Biochemist: The target is Endonuclease V from unclassified Methanoregulaceae.

Target sequence: MAVQVELAGTLKTGREEISEDPVLVAGMDASYGHSSAYAAIVIMGYPDLTFQSRVEARSPTRFPYVPGFFAFREIPALLEAYNLVGNPPGVLLVHGHGYSHPRRAGIAIHLGAFLGIPSIGVAGRPLPGIEVSEPGESRGAYSEIIMEEEVTGVFLRTQEDTRPVYISAGYRTTLTQAIRIALSCCRHSRFPEPIRLADRAAGRMRRRHERNILQGDQV

Starting binder: MILYEFDDEDLDFGELVRLLKAGLEVEILQIALSLEDGELREYVAEVKSSEIKKNLIILDVIMESGNERYEARLEVNRKGKVKAEILKKLEVEQ

Structure prediction before any mutation:
């Protein structure tokens, strides 16, 4: 993974902040089929979370295999989906890690850097090596994620009576901004609404397309 | 009665309650052995109706995987464990 390590060393993360709150936010997620990644992006108003648009794309994942490059297989599909976005968002909420990645360059950082848009990582599961204590029970309580004596993210209770999520800064956001913006986007689930909707859309597209492939093979 | 029990780390009881009470569409992924060939398959359970109890959620679902389609009942406990009862095999929609 030499390419990922070098990229992390050159990316600027957690050092710059958005000067103003965004008007639009995007949720980004992908789902994996047999040989494709299925990406969805949901654009919503901020902070009211009024739905604006949803875009979807599929990209093959069977080009020259790059071992250990798993997190990057969804990027082509997400970038193709982004080409369909009309009004650009001010912040990307990416399902996955940002700075809380072992190489300090999770998918949120890569997508933000590729698109030139501030980004935030929101993950449901830790990456290997992340250990963090359970936060308090109230909405907004969090525990710091410490990796190599550095705070790289938080384990945040976004909704009472639900498991917390992992929040980290991405491209050109601070951790404080990441926490505030992600939390303000949570309404029903423990995930921000743009991500919840993107996850659902990506999964439904994957299942629909994979079913058609099976039926096409029978024809 | 056939019961399938899943340990889905992404399924959260409190989150499910919030989504159901908000009237939102809910789909649950289930890994189970196929009744037709015994192979592990991923099923999507689309929630049609729910009954929310303090420590249990009962869901009436349509479960699908490829050419398999079933009417089923799921029970979800507070740890997110899912037990499934297949009620009826359905014809695959076009």
């Amino acid at each position: 993974m030499a390419v990922q390590v070098e990229l992390a060393g050159t990316l600027k993360t957690g050092r710059e902040e958005i000067s103003e709150d965004p008007v639009l936010v995007a949720g980004m997620d992908a789902s994996y089929g047999h040989s494709s990644a299925y990406a969805a992006i949901v654009i919503m108003g901020y902070p009211d979370l009024t739905f604006q648009s949803r875009v979807e794309a599929r990209s093959p994942t069977r080009f020259p295999y790059v071992p250990g490059f798993f997190a990057f297989r969804e990027i082509p599909a997400l970038l193709e989906a982004y080409n369909l976005v009309g009004n650009p968002p001010g912040v990307l909420l990416v399902h996955g890690h940002g700075y809380s990645h072992p190489r300090r360059a999770g998918i949120a950082i890569h997508l933000g850097a590729f698109l030139g848009i501030p980004s935030i990582g929101v993950a449901g599961r830790p990456l290997p090596g992340i250990e963090v204590s359970e936060p308090g029970e109230s909405r907004g309580a969090y525990s710091e994620i410490i990796m190599e004596e550095e705070v790289t993210g938080v384990f945040l209770r976004t909704q009472e009576d639900t498991r917390p999520v992992y929040i980290s800064a991405g491209y050109r956001t601070t951790l404080t901004q990441a926490i505030r913006i992600a939390l303000s986007c949570c309404r029903h689930s423990r995930f921000p609404e743009p991500i919840r909707l993107a996850d659902r859309a990506a999964g439904r597209m994957r299942r629909r397309h994979e079913r058609n492939i099976l039926q096409g093979d029978q024809v | 009665m056939i019961l399938y029990e899943f340990d889905d780390e992404d399924l959260d009881f409190g989150e499910l309650v919030r989504l159901l009470k908000a009237g939102l569409e809910v789909e649950i992924l289930q890994i189970a052995l196929s009744l037709e060939d015994g192979e592990l398959r991923e099923y999507v359970a689309e929630v049609k109706s729910s009954e929310i109890k303090k420590n249990l959620i009962i869901l009436d679902v349509i479960m699908e995987s490829g050419n398999e389609r079933y009417e089923a009942r799921l029970e979800v406990n507070r740890k997110g464990k899912v037990k499934a009862e297949i009620l009826k095999k359905l014809e695959v929609e076009q």

Structural biologist: Every structure and effect described here is computed by a prediction model, not measured.

Biochemist: What does R to N at position 18 of the binder do?

Structural biologist: This mutant is a better predicted binder and becomes the working design. In helix 1, R18 lies against target Q159 and H188 and hydrogen bonds to the E160 backbone. N18 concentrates on H188, packing against it and bonding to its backbone, while binder L19 loses its H188 contact. The shorter, neutral side chain may suit this arginine-rich surface better.

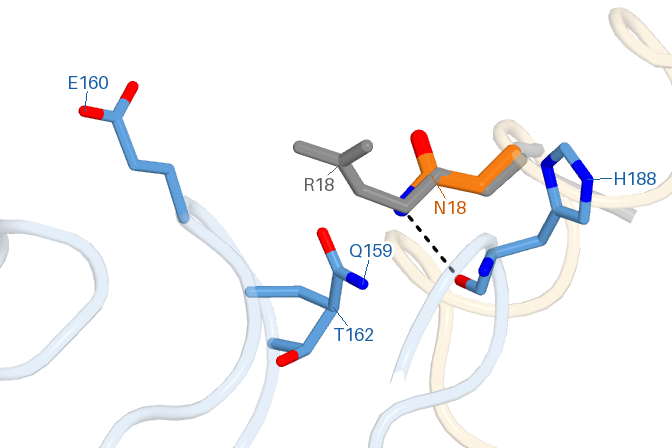
R to N at position 18 near target Q159, E160, T162 and H188, with the old side chain gray, the new one orange and target residues blue. Each close-up shows one of several predicted models, with close polar atoms joined by dashes; the description keeps to bonds found in a majority of the models.

Biochemist: How about G to E at position 14 with L to H at position 19?

Structural biologist: The modelled interaction gets much weaker. Both sit in helix 1, where G14 grazes target D161 and T162 and L19 rests against target R196. The mutant cannot be placed reliably, so its contacts are unknown. Repulsion from D161 or lost leucine packing could be responsible.

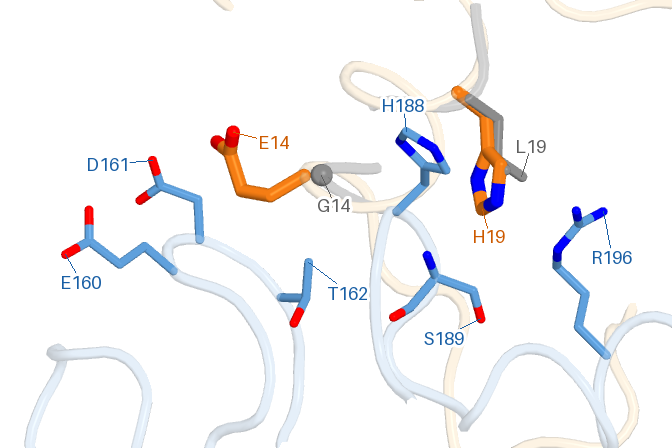
G to E at position 14 and L to H at position 19, overlaid on the earlier pose near target D161, T162 and R196.

Biochemist: And D to N at position 12 with E to R at position 27?

Structural biologist: That pair is expected to hurt badly. D12, in a loop, forms a salt bridge with target R163, and E27, on strand 2, pairs with target R204 and R207. No dependable pose emerges, plausibly because one negative charge is erased and the other reversed.

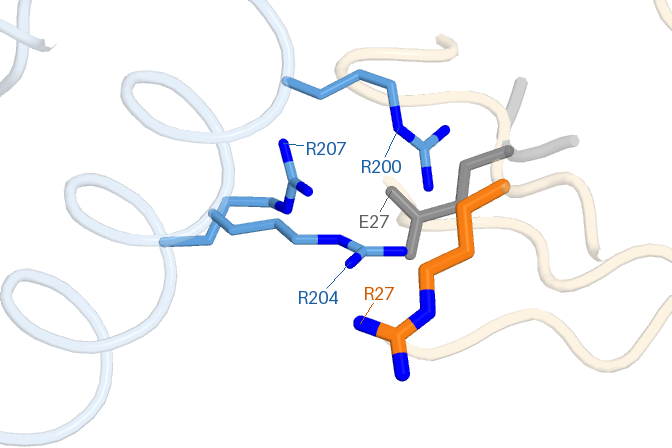
E to R at position 27, superimposed on the earlier pose beside target R200, R204 and R207.

Biochemist: What about L to I at position 29 plus V to I at position 82?

Structural biologist: It comes out ahead in the prediction, and both edits are kept. On strand 2, L29 brushes target D199 and R207, whereas I29 brushes only R207. Position 82, on strand 6, has no consistent target contact either way. Isoleucine generally suits strands, but the contacts don't explain the gain.

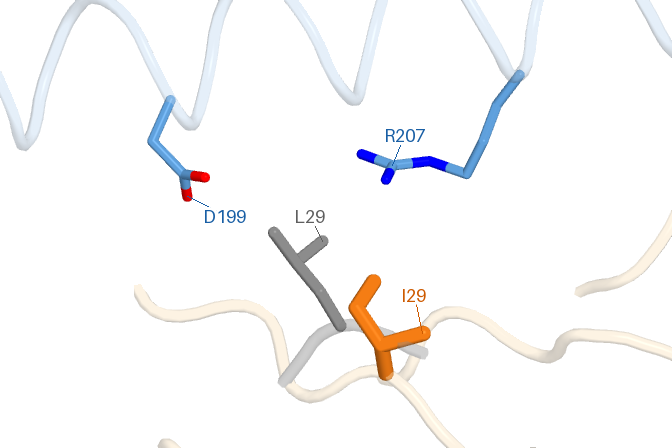
L to I at position 29, with target D199 and R207.

Biochemist: Take E to V at position 9 with L to M at position 19.

Structural biologist: This is a far poorer predicted binder, with no trustworthy placement. Valine cannot keep the salt bridge from loop residue E9 to target R125, and flexible methionine may fit target R196 less well than leucine. Their effects can't be separated here.

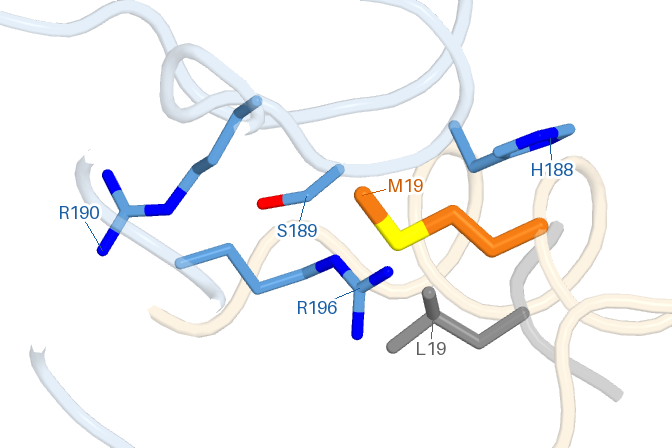
L to M at position 19, laid over the earlier pose near target H188, S189, R190 and R196.

Biochemist: What happens with G to E at position 14 and E to M at position 15?

Structural biologist: They are predicted to destabilize the complex severely, leaving its geometry uncertain. From helix 1, E15 hydrogen bonds to target S189 and the R190 backbone, and pairs with R190's charge. Methionine cannot replace those polar contacts, and a glutamate one position earlier apparently doesn't compensate.

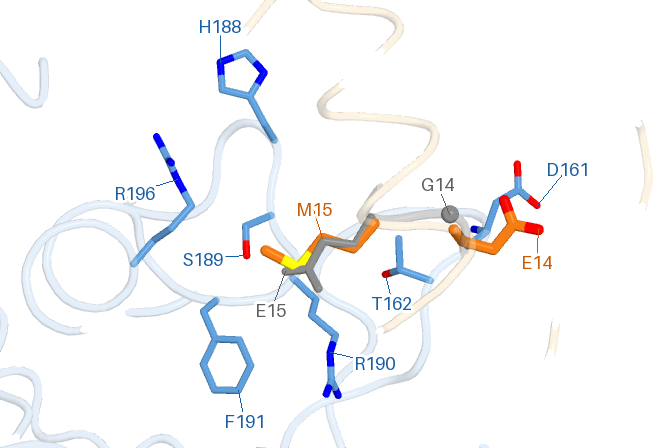
G to E at position 14 and E to M at position 15, overlaid on the earlier pose near target D161, T162, S189 and R190.

Biochemist: And A to E at position 22 with E to I at position 27?

Structural biologist: The mutant falls far behind in the prediction and has no convincing pose. A22, in helix 1, tucks against target H188, where glutamate may be too large. Isoleucine also removes the charge that pairs with target R204 and R207.

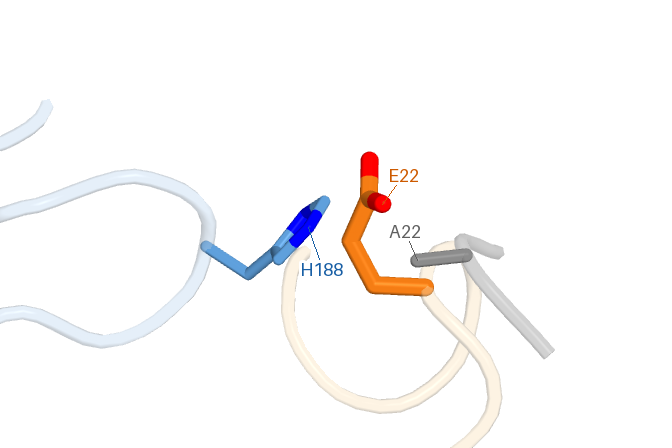
A to E at position 22, superimposed on the earlier pose beside target H188.

Biochemist: How does Q to H at position 30 with L to H at position 33 fare?

Structural biologist: The modelled interaction gets stronger, so both edits join the working design. Neither strand 2 position touches the target consistently, before or after. Elsewhere, binder E27 gains a salt bridge to target R200 and binder E42 gains packing against target R207, while binder E15 loses its bridge to target R190. The benefit is presumably indirect, and neither histidine can be credited alone.

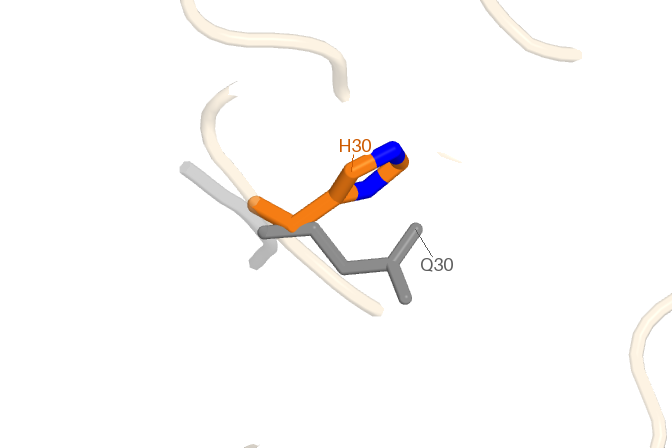
Q to H at position 30, with no target residue near enough to draw.

Biochemist: What about D to H at position 10 and E to K at position 25?

Structural biologist: Together they are expected to hurt greatly, and the binder's placement becomes unreliable. Loop residue D10 pairs with target R125, and E25, on strand 2, with target R200 and R204. Histidine is mostly neutral and lysine positive, so attraction probably fades at one site and turns to repulsion at the other.

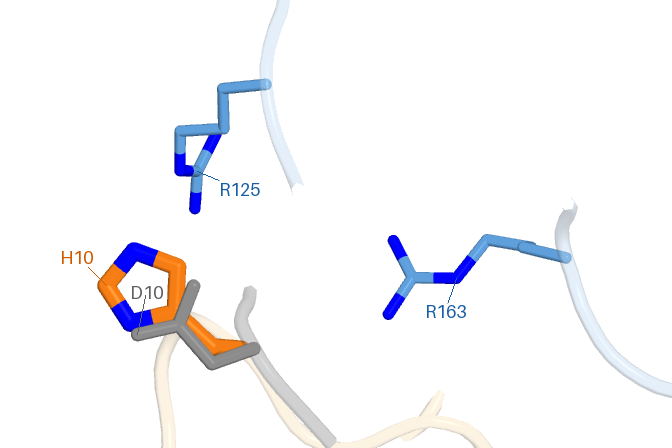
D to H at position 10, laid over the earlier pose near target R125 and R163.

Biochemist: And E to Q at position 25 alone?

Structural biologist: It is a much poorer predicted binder. Q25 packs against target R200 and hydrogen bonds to it, but the salt bridges to R200 and R204 disappear. Binder E27 also loses its R200 bridge, though binder E15 regains one with target R190. Since glutamine nearly matches glutamate in shape, the charge seems to be what matters.

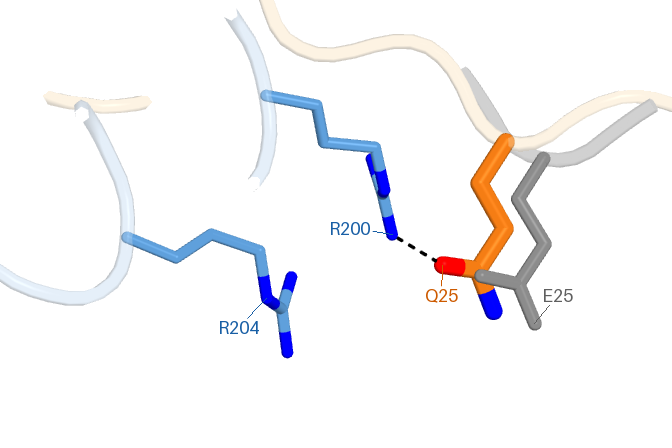
E to Q at position 25, with target R200 and R204.

Biochemist: Consider L to T at position 11 with G to Q at position 14.

Structural biologist: This one comes out behind in the prediction. In the loop, L11 makes a backbone hydrogen bond to target R163, which T11 only skims. Q14 packs against target D161 and T162, which glycine hardly reaches, and binder L19 adds packing on target H188 and S189. The loosened loop may outweigh these additions, though neither edit is isolated.

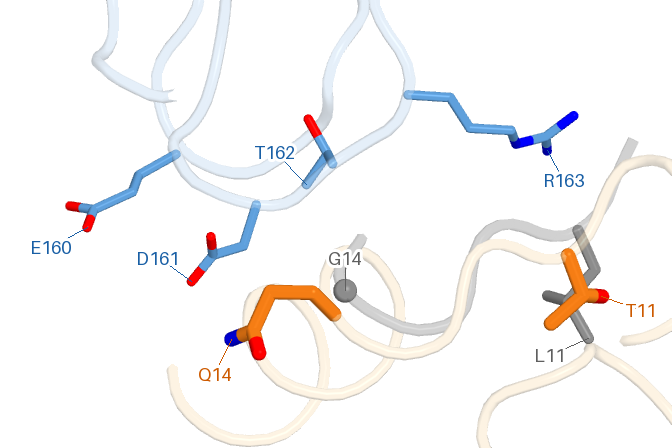
L to T at position 11 and G to Q at position 14, with target E160, D161, T162 and R163.

Biochemist: What of E to L at position 9 with A to R at position 22?

Structural biologist: The modelled interaction weakens sharply, and no credible pose remains. Leucine has no charge to offer target R125, while arginine puts a long, positive side chain where alanine meets target H188. Either could contribute.

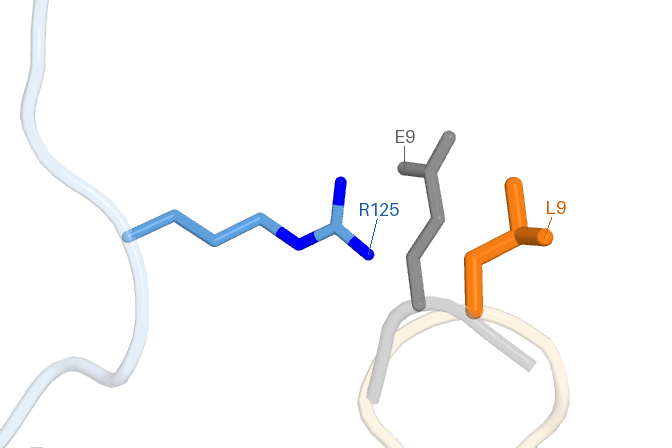
E to L at position 9, with target R125.

Biochemist: And A to Q at position 22 with E to P at position 46?

Structural biologist: These are predicted to destabilize the complex greatly, with no clear docking arrangement. Glutamine may crowd target H188. E46 has no lasting target contact, but it lies in strand 3, where proline could disrupt the binder's own backbone hydrogen bonding.

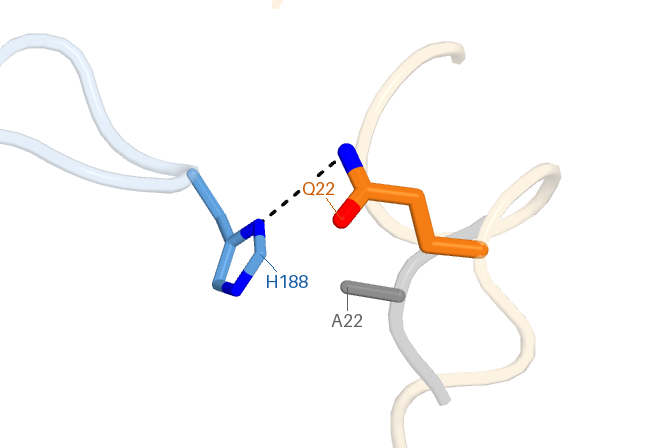
A to Q at position 22, with target H188.

Biochemist: What does A to R at position 22 do by itself?

Structural biologist: It lands far behind in the prediction. R22 still packs against target H188 and adds hydrogen bonds to it and to the target's R187 backbone. However, binder N18 loses its bond and packing with H188, and binder D12 loses contact with target R190. A large residue here seems to displace more useful contacts, which fits the glutamate and glutamine mutants too.

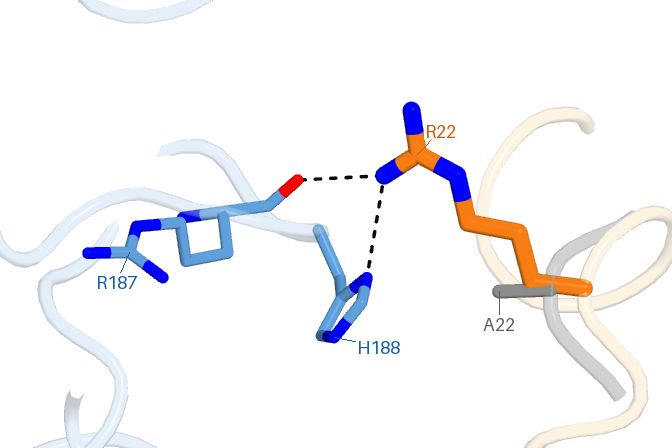
A to R at position 22, with target R187 and H188.

Biochemist: How about E to L at position 42?

Structural biologist: That edit is expected to hurt a great deal. From strand 3, E42 forms a salt bridge with target R206 and leans against target R207. Leucine maintains neither contact, suggesting that a hydrophobic side chain has little to hold here.

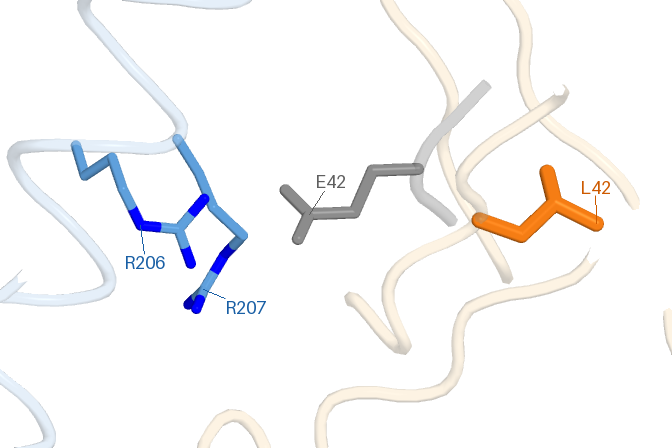
E to L at position 42, with target R206 and R207.

Biochemist: And E to N at position 42?

Structural biologist: The result is a far poorer predicted binder. Asparagine also loses hold of target R206 and R207. Binder E15 and E64 gain salt bridges to target R190 and R211, respectively, while binder E27 loses its bridge to target R200. Taken with leucine, this suggests the position needs glutamate's charge, and perhaps its reach.

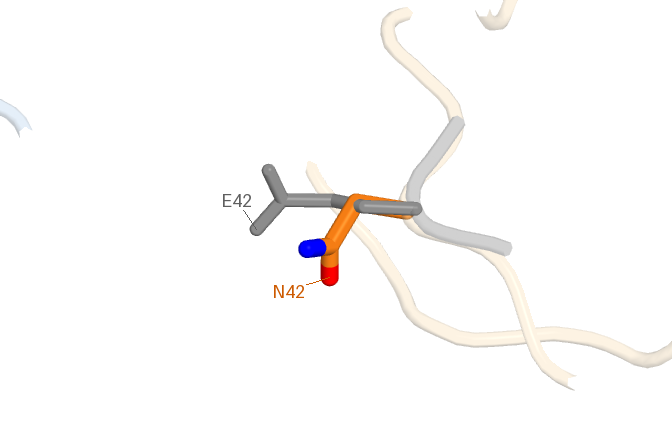
E to N at position 42, with the old binder overlaid on the new pose and no target residue near enough to draw.

Biochemist: What follows from N to S at position 18?

Structural biologist: The modelled interaction gets weaker. Serine keeps the hydrogen bond to the target's H188 backbone but loses the packing. Binder L19 picks up contact with H188, while binder D12 and E15 stop packing against target R190. Asparagine may be the size that both bonds and packs here.

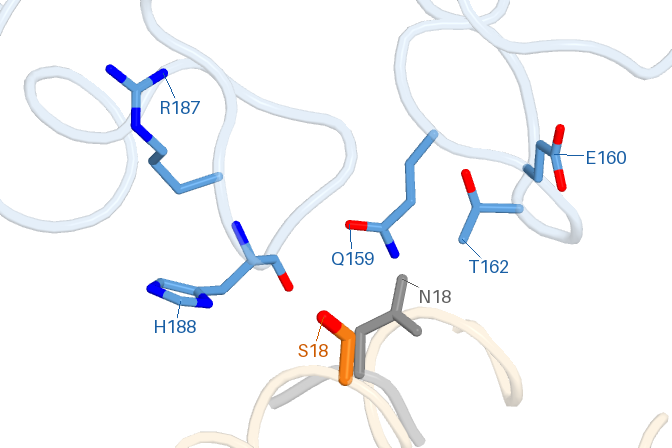
N to S at position 18, with target Q159, E160, T162, R187 and H188.

Biochemist: And D to S at position 10 with E to F at position 27?

Structural biologist: The pair is predicted to destabilize the complex heavily, and its pose is unresolved. Serine cannot replace D10's salt bridge to target R125, nor phenylalanine E27's bridges to target R200, R204 and R207. Lost charge pairing is the likely cause.

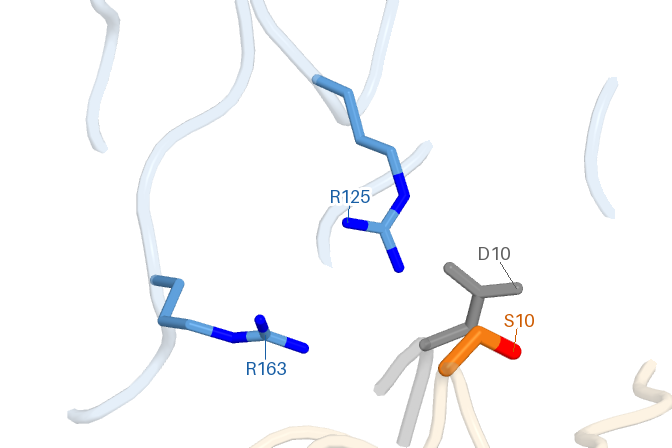
D to S at position 10, superimposed on the earlier pose near target R125 and R163.

Biochemist: Which design is best overall?

Structural biologist: The working design, carrying R to N at position 18, L to I at position 29, Q to H at position 30, L to H at position 33 and V to I at position 82. It is a far better predicted binder than the start, with a confidently modelled interface.

Final sequence: MILYEFDDEDLDFGELVNLLKAGLEVEIIHIAHSLEDGELREYVAEVKSSEIKKNLIILDVIMESGNERYEARLEVNRKGKIKAEILKKLEVEQ

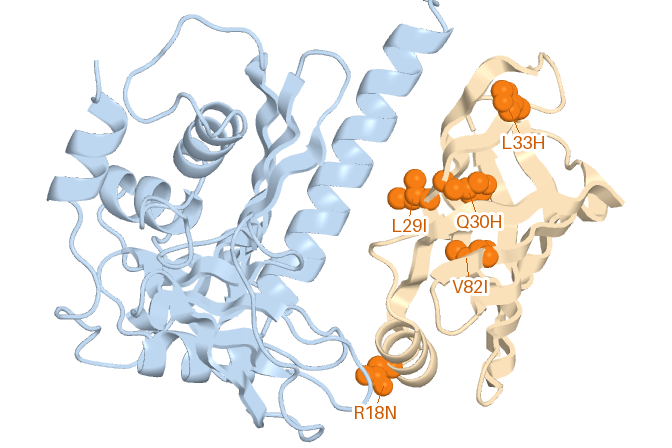
The whole final complex, with the target pale blue, the binder pale orange and side chains that differ from the start as orange spheres.

Biochemist: So what does this target want from a binder?

Structural biologist: The predictions favor acidic side chains facing its arginines. Single edits make the clearest case for binder E25, against target R200 and R204, and binder E42, against target R206. Paired edits also support keeping binder E9 and D10 by target R125, binder D12 by target R163, binder E15 by target S189 and R190, and binder E27 among target R200, R204 and R207.

Around target H188, they favor compact residues: asparagine at binder position 18 and alanine at 22. Binder L19, L24, I29 and V44 supply nonpolar packing, though their individual contributions are untested. The predictions argue against neutralizing or reversing the interface acids, enlarging position 22, or assuming that an added contact repays the ones it displaces.